Interviewer: How does an antibody grip a surface where greasy side chains lie among charged groups and exposed backbone? That is the problem at this site on phosphopantetheine adenylyltransferase from Acidovorax ebreus.

The target is: MAHVLAVYPGTFDPITLGHEDLVRRAARLFDRVIVAVAIAHHKKTLFSLDERMEMARQALADCPQVQVESFEGLVTEFTAARGGTAMVRGLRSGTDFDYEFQLAGMNRALVPGVETVFLTPASQYQFISSTLVREIGTLGGDVAQFVSPGVHERLLHKLGRTAAA

The starting Fv is: VH: EVQLVQSGAEVKKPGESLKISCKGSGYDFTSYFIGWVRQMPGKGLEWMGDILPKASFITYSEKFKVQVTISADKSISTAYLQWSSLKASDTAMYYCARTPPPTFRSDEEYDEYWGQGTLVTVSS VL: DIVMTQTPLSLSVTPGQPASISCRSSQSLENMYEITNLHWYLQKPGQSPQLLIYKVSNRASGVPDRFSGSGSGTDFTLKISRVEAEDVGVYYCSQHTGYPITFGQGTKVEIK

Computed backbone of the complex, before any changes:
């Protein structure tokens, strides 16, 4: 059997339990998973690239099949350059399935050796996003249920908050 | 340096065929979408569809799917919008626009360039 | 289809005064990767549309810093801190998150 490398791309600002769930599900299907952290050059991210990568590594440290890399440019080219054959995408409430279906077809045509795999998160993680975490956290809300403990501590520090809600 | 140059204005009669063009230069033509946008006189912008030339991957708006054909010739870096039978209601300005693929991109640069437009007049 | 709704549909602004245009989508424009593909365009009289702001808040090359974009989810705003004569035209928001790609109705900006 060929060893299958999958790529899971995102900004991860920060990585959430929803992201971790999808990565762990991918790790059960593929031999290796690269969590590909997008290099963002504009000042819209809460965390730096290095911080986002470190948080992802810490959050997934118990998964030996997972490695964390940064990337720029198109994720399909990054995937092919690593010899990857799968790109993992999440399907969440509100996602336009027709759009995602056409996108998968386009990616197959561009890079025939790379397939798109759609995974759904467990129901308890279905509505978690980094945007939600940042918004609730900035408003003083409790975000401990949406992120791993290490990410939670870094988030509170970045926002100037203590662990007490 | 990125340029999209469209073919010239057309005056046609209902029932005639037409193929208008959009030539891209100054970039890797095959790696970007070319989209077609209609603007009826005095109206807003309507996306008609796009093509990624490298893969011949074409997506149509349902509204235009049976009315037009989108294609590209990579050897001359040119995209096309084509009607087999024009109607008076096809009278409009037609723009081509170059956009990055809708796939995930990590880089900050998002660039989008538009052609000058092709006026199509269909009158009896 | 994702419906994009702009308000107001027209503005008459005294030169040097601020202007603000709202764009609302019928559903969230944030994808799974938390990228929001909401863009703003200006079509000056007699010209093709040109990109002003991409992905909510990033100015396109050559766009003056008096233009700014903000928003998230379904609610977005374009602001012009001081309107100049060259800013006259029709402003469009557009979403590239879902197919078909859709545009707002346009906001005509005029100098009073």
């Amino acid at each position: 059997m060929a060893h299958v490398l999958a790529v899971y791309p995102g900004t991860f600002d920060p990585i959430t339990l929803g992201h971790e769930d999808l990565v762990r599900r991918a790790a059960r299907l593929f031999d290796r998973v690269i969590v590909a952290v997008a290099i963002a050059h504009h000042k819209k991210t809460l965390f730096s690239l290095d911080e986002r990568m470190e948080m992802a590594r810490q959050a997934l440290a118990d998964c030996p099949q997972v490695q964390v890399e940064s990337f720029e440019g198109l994720v399909t080219e990054f995937t092919a350059a690593r010899g990857g054959t799968a790109m993992v995408r999440g399907l969440r409430s509100g996602t336009d399935f027709d759009y995602e279906f056409q996108l998968a077809g386009m990616n197959r045509a561009l890079v025939p050796g790379v397939e798109t795999v759609f995974l759904t998160p467990a129901s308890q993680y279905q509505f978690i996003s980094s945007t939600l975490v940042r918004e609730i956290g900035t408003l003083g809300g409790d975000v401990a249920q949406f992120v791993s403990p290490g990410v939670h501590e870094r988030l509170l520090h970045k926002l100037g908050r203590t662990a007490a809600a | 340096e990125v340029q999209l140059v469209q073919s010239g204005a057309e005056v046609k009669k209902p029932g005639e065929s037409l193929k208008i063009s959009c030539k891209g230069s100054g970039y890797d033509f095959t790696s970007y979408f070319i989209g077609w946008v209609r603007q009826m006189p005095g109206k807003g912008l309507e996306w008609m569809g796009d093509i990624l030339p490298k893969a011949s991957f074409i997506t149509y708006s349902e509204k235009f799917k049976v009315q037009v054909t989108i294609s590209a010739d990579k050897s001359i870096s040119t995209a096309y919008l084509q009607w087999s039978s024009l109607k008076a209601s096809d009278t409009a300005m037609y723009y081509c626009a170059r956009t990055p693929p809708p796939t995930f991109r990590s880089d900050e640069e998002y660039d989008e360039y538009w052609g000058q437009g092709t006026l199509v007049t269909v009158s009896s | 289809d994702i419906v994009m709704t702009q308000t107001p549909l027209s503005l008459s602004v005294t030169p040097g005064q601020p202007a603000s245009i709202s764009c609302r989508s019928s559903q969230s424009l944030e994808n799974m990767y938390e990228i929001t593909n909401l863009h703003w365009y200006l079509q000056k009289p007699g010209q093709s549309p040109q990109l002003l702001i991409y992905k909510v808040s990033n100015r396109a090359s050559g766009v003056p810093d008096r233009f700014s974009g903000s928003g998230s989810g379904t609610d977005f705003t374009l602001k012009i801190s001081r309107v100049e004569a060259e800013d006259v035209g029709v402003y469009y928001c557009s979403q590239h998150t879902g197919y078909p790609i859709t545009f707002g109705q346009g906001t005509k900006v005029e100098i009073k």

Designer: Every structure and outcome here is a prediction, with no measurement behind it. HC and LC mark the binder's heavy and light chains, each numbered sequentially. The parent is the best design so far.

Interviewer: The first step combines HC F57Y with LC E34L, G98A and Y99E. Does it bind more tightly or more loosely?

Designer: Far more loosely, by prediction. In the parent, LC Glu34 hydrogen-bonds to target Ser130 and Thr131 and pairs with Arg134, while HC Phe57 and LC Tyr99 both meet target Gln102. The variant cannot be placed reliably, and no single replacement can be blamed.

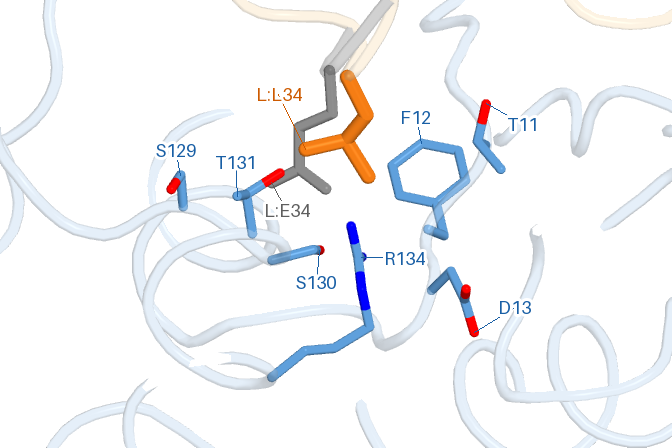
LC E34L, overlaid on the parent's pose near target Ser130, Thr131 and Arg134, with the old side chain gray, the new orange and target residues blue. Only one of the repeated predictions is pictured each time, with dashes for its possible hydrogen bonds; only those that persist from model to model count as bonds in the text.

Interviewer: Does LC E34S alone improve binding?

Designer: No, predicted binding declines. There is no dependable structure, but serine is probably too short to replace glutamate's hydrogen bonds, and it lacks the charge.

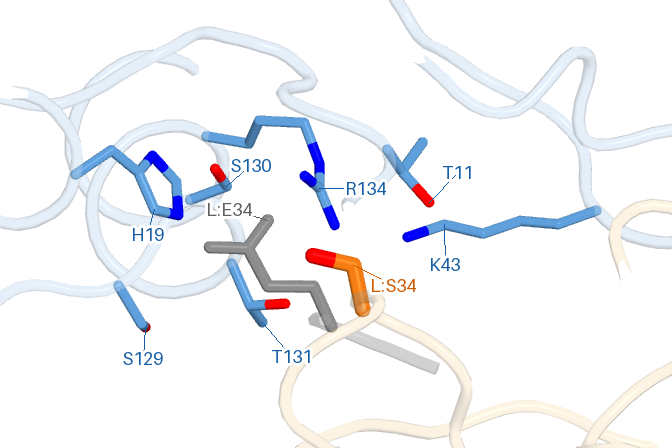
LC E34S near target Ser130, Thr131 and Arg134.

Interviewer: What affinity change is expected from HC P102L and T103S with LC E34D and G98P?

Designer: None to speak of, so the parent stays. LC Asp34 keeps the salt bridge to target Arg134 and bonds to Thr131, while HC Leu102 still covers target Leu103 and Met106. The other two positions only graze the surface. Similar chemistry may be enough, though opposing effects could cancel.

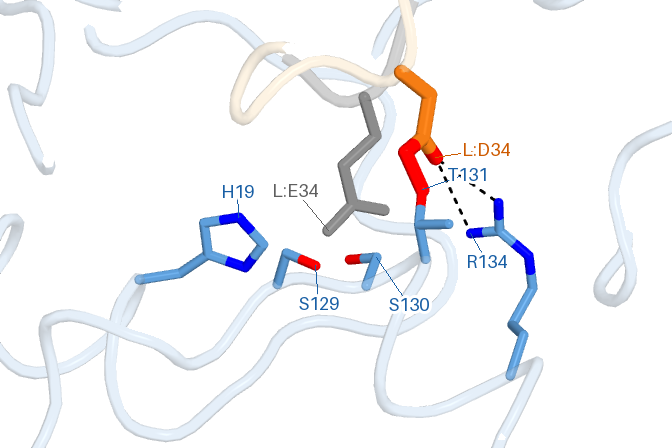
LC E34D near target Ser130, Thr131 and Arg134.

Interviewer: With HC F33L, should we expect improvement?

Designer: Yes, improvement is expected, and this becomes the parent. Both side chains rest against target Met106 from CDR-H1, so the smaller leucine may simply fit it better. Elsewhere, LC Glu34 gains a hydrogen bond to target Thr131.

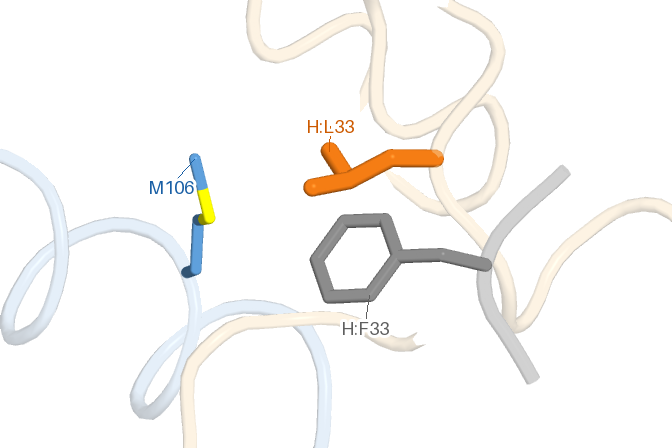
HC F33L beside target Met106.

Interviewer: Does LC E34T bring stronger binding?

Designer: No, modelled binding weakens greatly. Threonine bonds to target Lys43 and gives up Ser129, Ser130, Thr131 and Arg134. A short, neutral side chain apparently cannot sustain that network.

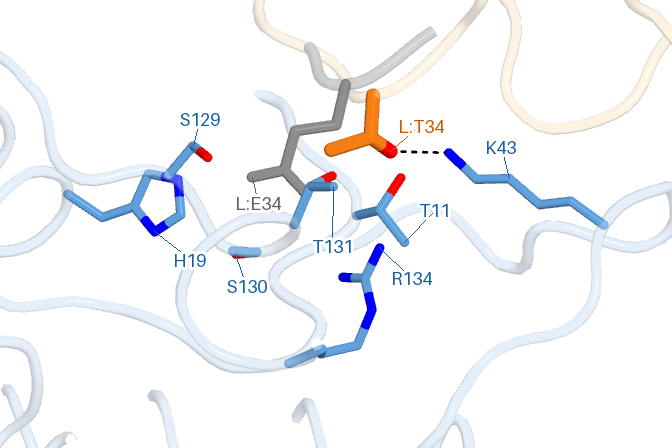
LC E34T with target Lys43, Ser130, Thr131 and Arg134.

Interviewer: Is HC A55W tighter or looser than the parent?

Designer: Much looser, the prediction says. This CDR-H2 alanine sits against target Ala109. Tryptophan may be too bulky there, although the variant has no trustworthy pose to confirm that.

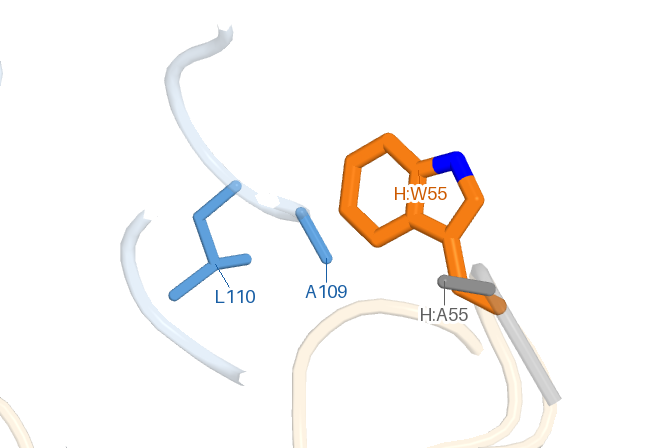
HC A55W beside target Ala109 and Leu110.

Interviewer: Does binding improve with LC E34M?

Designer: No, it is predicted to decline. Methionine leans on target Thr11, and its backbone bonds to Lys43, but glutamate's polar contacts vanish. Length without a carboxylate seems insufficient.

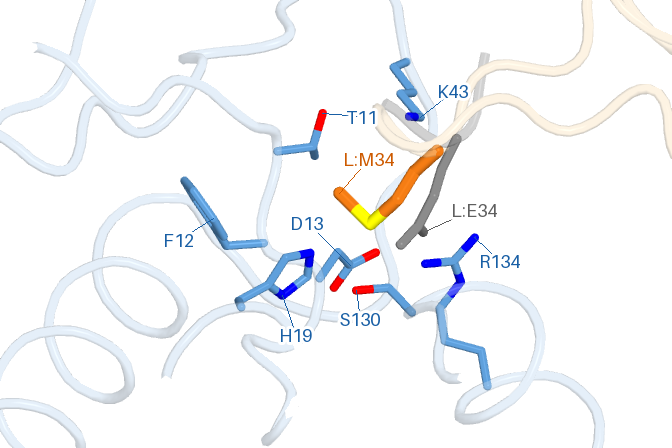
LC E34M with target Thr11, Lys43, Ser130 and Arg134.

Interviewer: What change in affinity is expected for LC S57R?

Designer: Nothing meaningful, and it is not kept. This CDR-L2 serine brushes target Lys44, and arginine finds no lasting partner, suggesting a peripheral position.

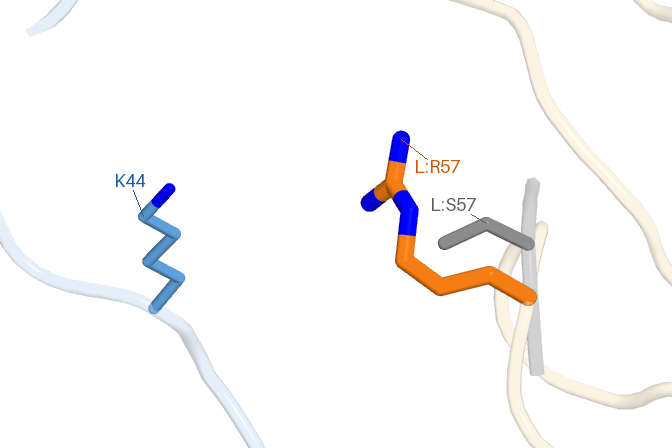
LC S57R near target Lys44.

Interviewer: Should we expect HC T103K to help?

Designer: No, expect a decline. Threonine skims target Leu74 and Leu110 from CDR-H3, whereas lysine presses against them. Placing a charge beside those leucines may cost more than the contact earns. LC Glu34 also loses a hydrogen bond to target Thr131.

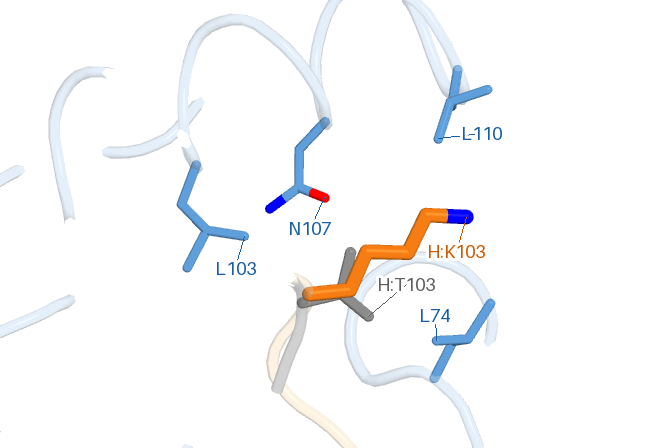
HC T103K among target Leu74, Leu103, Asn107 and Leu110.

Interviewer: Does LC N31W strengthen binding?

Designer: No, computed binding weakens. Asparagine only grazes target Arg92, while tryptophan lies against Arg89, Tyr99, Glu100 and Leu103. However, LC Glu30 loses its hold on target Thr131, and LC Tyr33 its hydrogen bond to target Arg89. The ring seems to gain contact at its neighbours' expense.

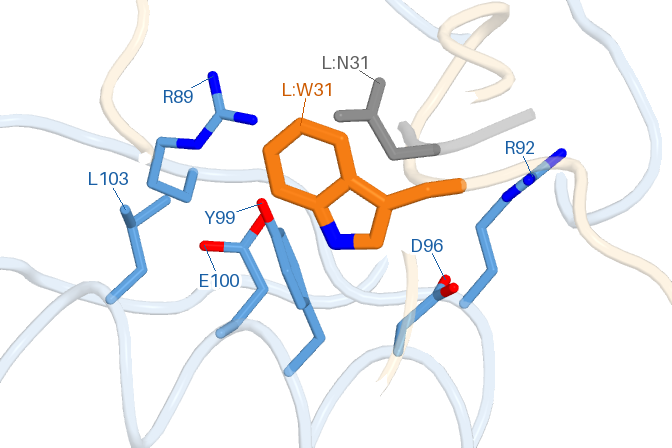
LC N31W among target Arg89, Tyr99, Glu100 and Leu103.

Interviewer: Does LC M32S bind more tightly or more loosely?

Designer: More tightly in the model, making it the new parent. Methionine lies against target Arg89, Gly90 and Glu100; serine instead hydrogen-bonds to Arg89. A small hydroxyl plausibly suits these charged surroundings better. The gain comes even though LC Glu34 loses its salt bridge to target Arg134.

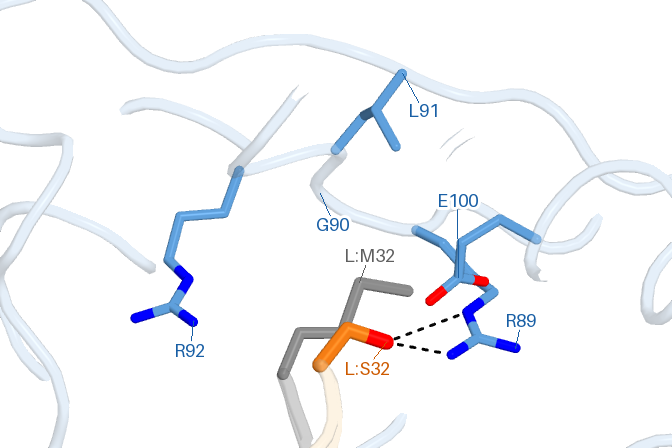
LC M32S near target Arg89, Gly90 and Glu100.

Interviewer: Do HC S31R and E108T with LC N31D and I35E improve on that?

Designer: Yes, predicted binding improves, and all four are carried forward. HC Arg31 forms a salt bridge with target Glu77, where serine had no partner. HC Thr108 drops glutamate's contacts with target His41 and Lys43. LC Asp31 and Glu35 make faint new contacts with target Arg92 and Thr11, respectively. The salt bridge may contribute, but this step does not isolate it.

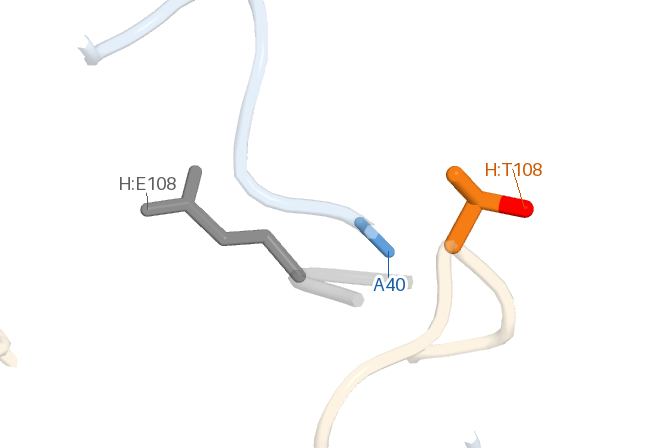
HC E108T near target Ala40, with the old binder overlaid on the new pose.

Interviewer: What is the expected affinity change for LC E34N?

Designer: A large decrease. Asparagine makes only glancing contacts, losing the hydrogen bonds to target Ser130 and Thr131. This parent already lacks the Arg134 salt bridge, so those bonds are the likelier source of glutamate's value.

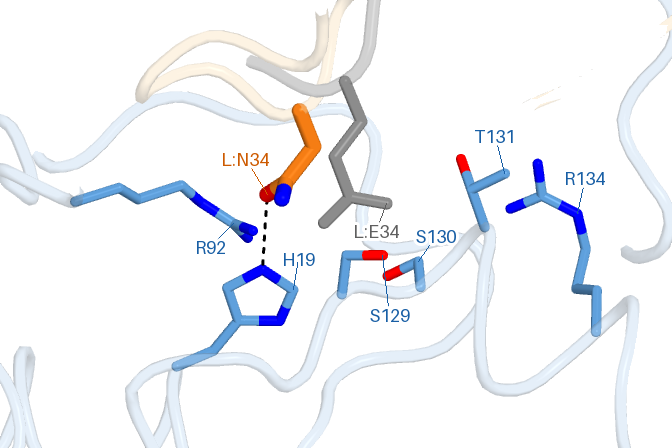
LC E34N near target Ser129, Ser130 and Thr131.

Interviewer: Should we expect a gain from HC R31D with LC D31E, S32Y and Y99V?

Designer: No, expect a steep decline. HC Asp31 loses the pairing with target Glu77, LC Tyr32 forfeits serine's hydrogen bonds to target Arg89 and Glu100, and LC Val99 loses close contact with target Tyr99 and Gln102. LC Glu31 gains a bond to target Tyr99, apparently too little to compensate. The individual costs cannot be separated.

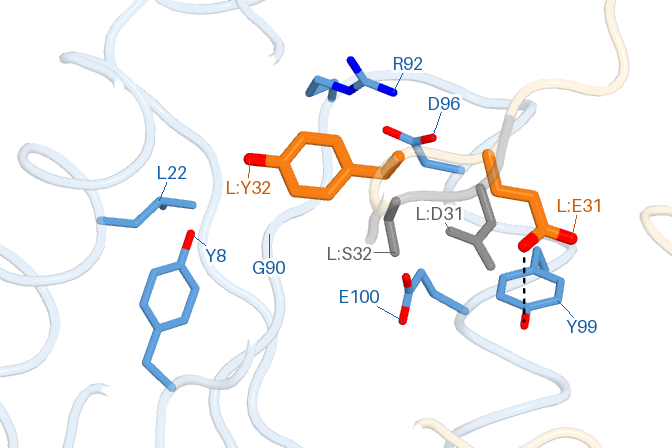
LC S32Y and D31E near target Gly90, Arg92, Tyr99 and Glu100.

Interviewer: Do HC P101W and F104D with LC E34D and T97F give stronger binding?

Designer: No, binding is predicted to weaken. HC Phe104 fills a largely nonpolar pocket formed by target Pro9, Gly10, Ala38, Phe71 and Val75. Aspartate keeps the backbone bond to Val75 and pairs with target Arg89, but abandons most of that lining. HC Trp101 loses proline's contact with target Leu110, LC Asp34 retains only target Ser130, and LC Phe97 trades a backbone bond to target Tyr99 for nonpolar contact. Any of these could contribute.

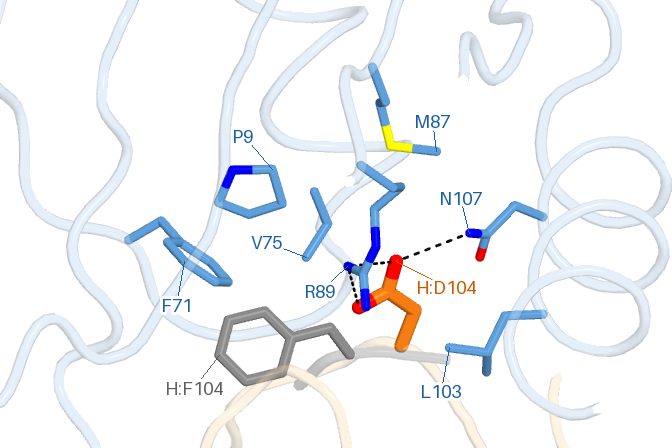
HC F104D among target Pro9, Phe71, Val75 and Arg89.

Interviewer: Which design ranks best overall?

Designer: The one carrying HC S31R, F33L and E108T with LC N31D, M32S and I35E. It is predicted to bind far better than the start, with moderate confidence in its interface.

Its sequence is: VH: EVQLVQSGAEVKKPGESLKISCKGSGYDFTRYLIGWVRQMPGKGLEWMGDILPKASFITYSEKFKVQVTISADKSISTAYLQWSSLKASDTAMYYCARTPPPTFRSDTEYDEYWGQGTLVTVSS VL: DIVMTQTPLSLSVTPGQPASISCRSSQSLEDSYEETNLHWYLQKPGQSPQLLIYKVSNRASGVPDRFSGSGSGTDFTLKISRVEAEDVGVYYCSQHTGYPITFGQGTKVEIK

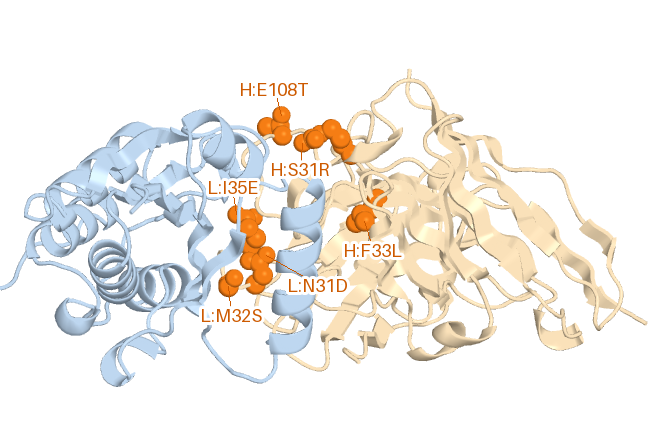
The final complex, with the target pale blue, the binder pale orange and side chains that differ from the start as orange spheres.

Interviewer: What does this target want from a binder?

Designer: The predictions most clearly favor glutamate at LC 34, bonding to target Ser130 and Thr131. Every neutral replacement tried alone there fares worse, and aspartate is tolerated in one combination. They also favor a small hydroxyl at LC 32 facing target Arg89, leucine at HC 33 against target Met106, and compact alanine at HC 55.

Combined replacements give less direct support to HC Phe104 in its pocket, HC Arg31 opposite target Glu77, and LC Tyr99 against target Tyr99 and Gln102. The predictions discourage tryptophan at HC 55 or LC 31, lysine at HC 103, and new contact bought at the cost of CDR-L1's hydrogen bonds.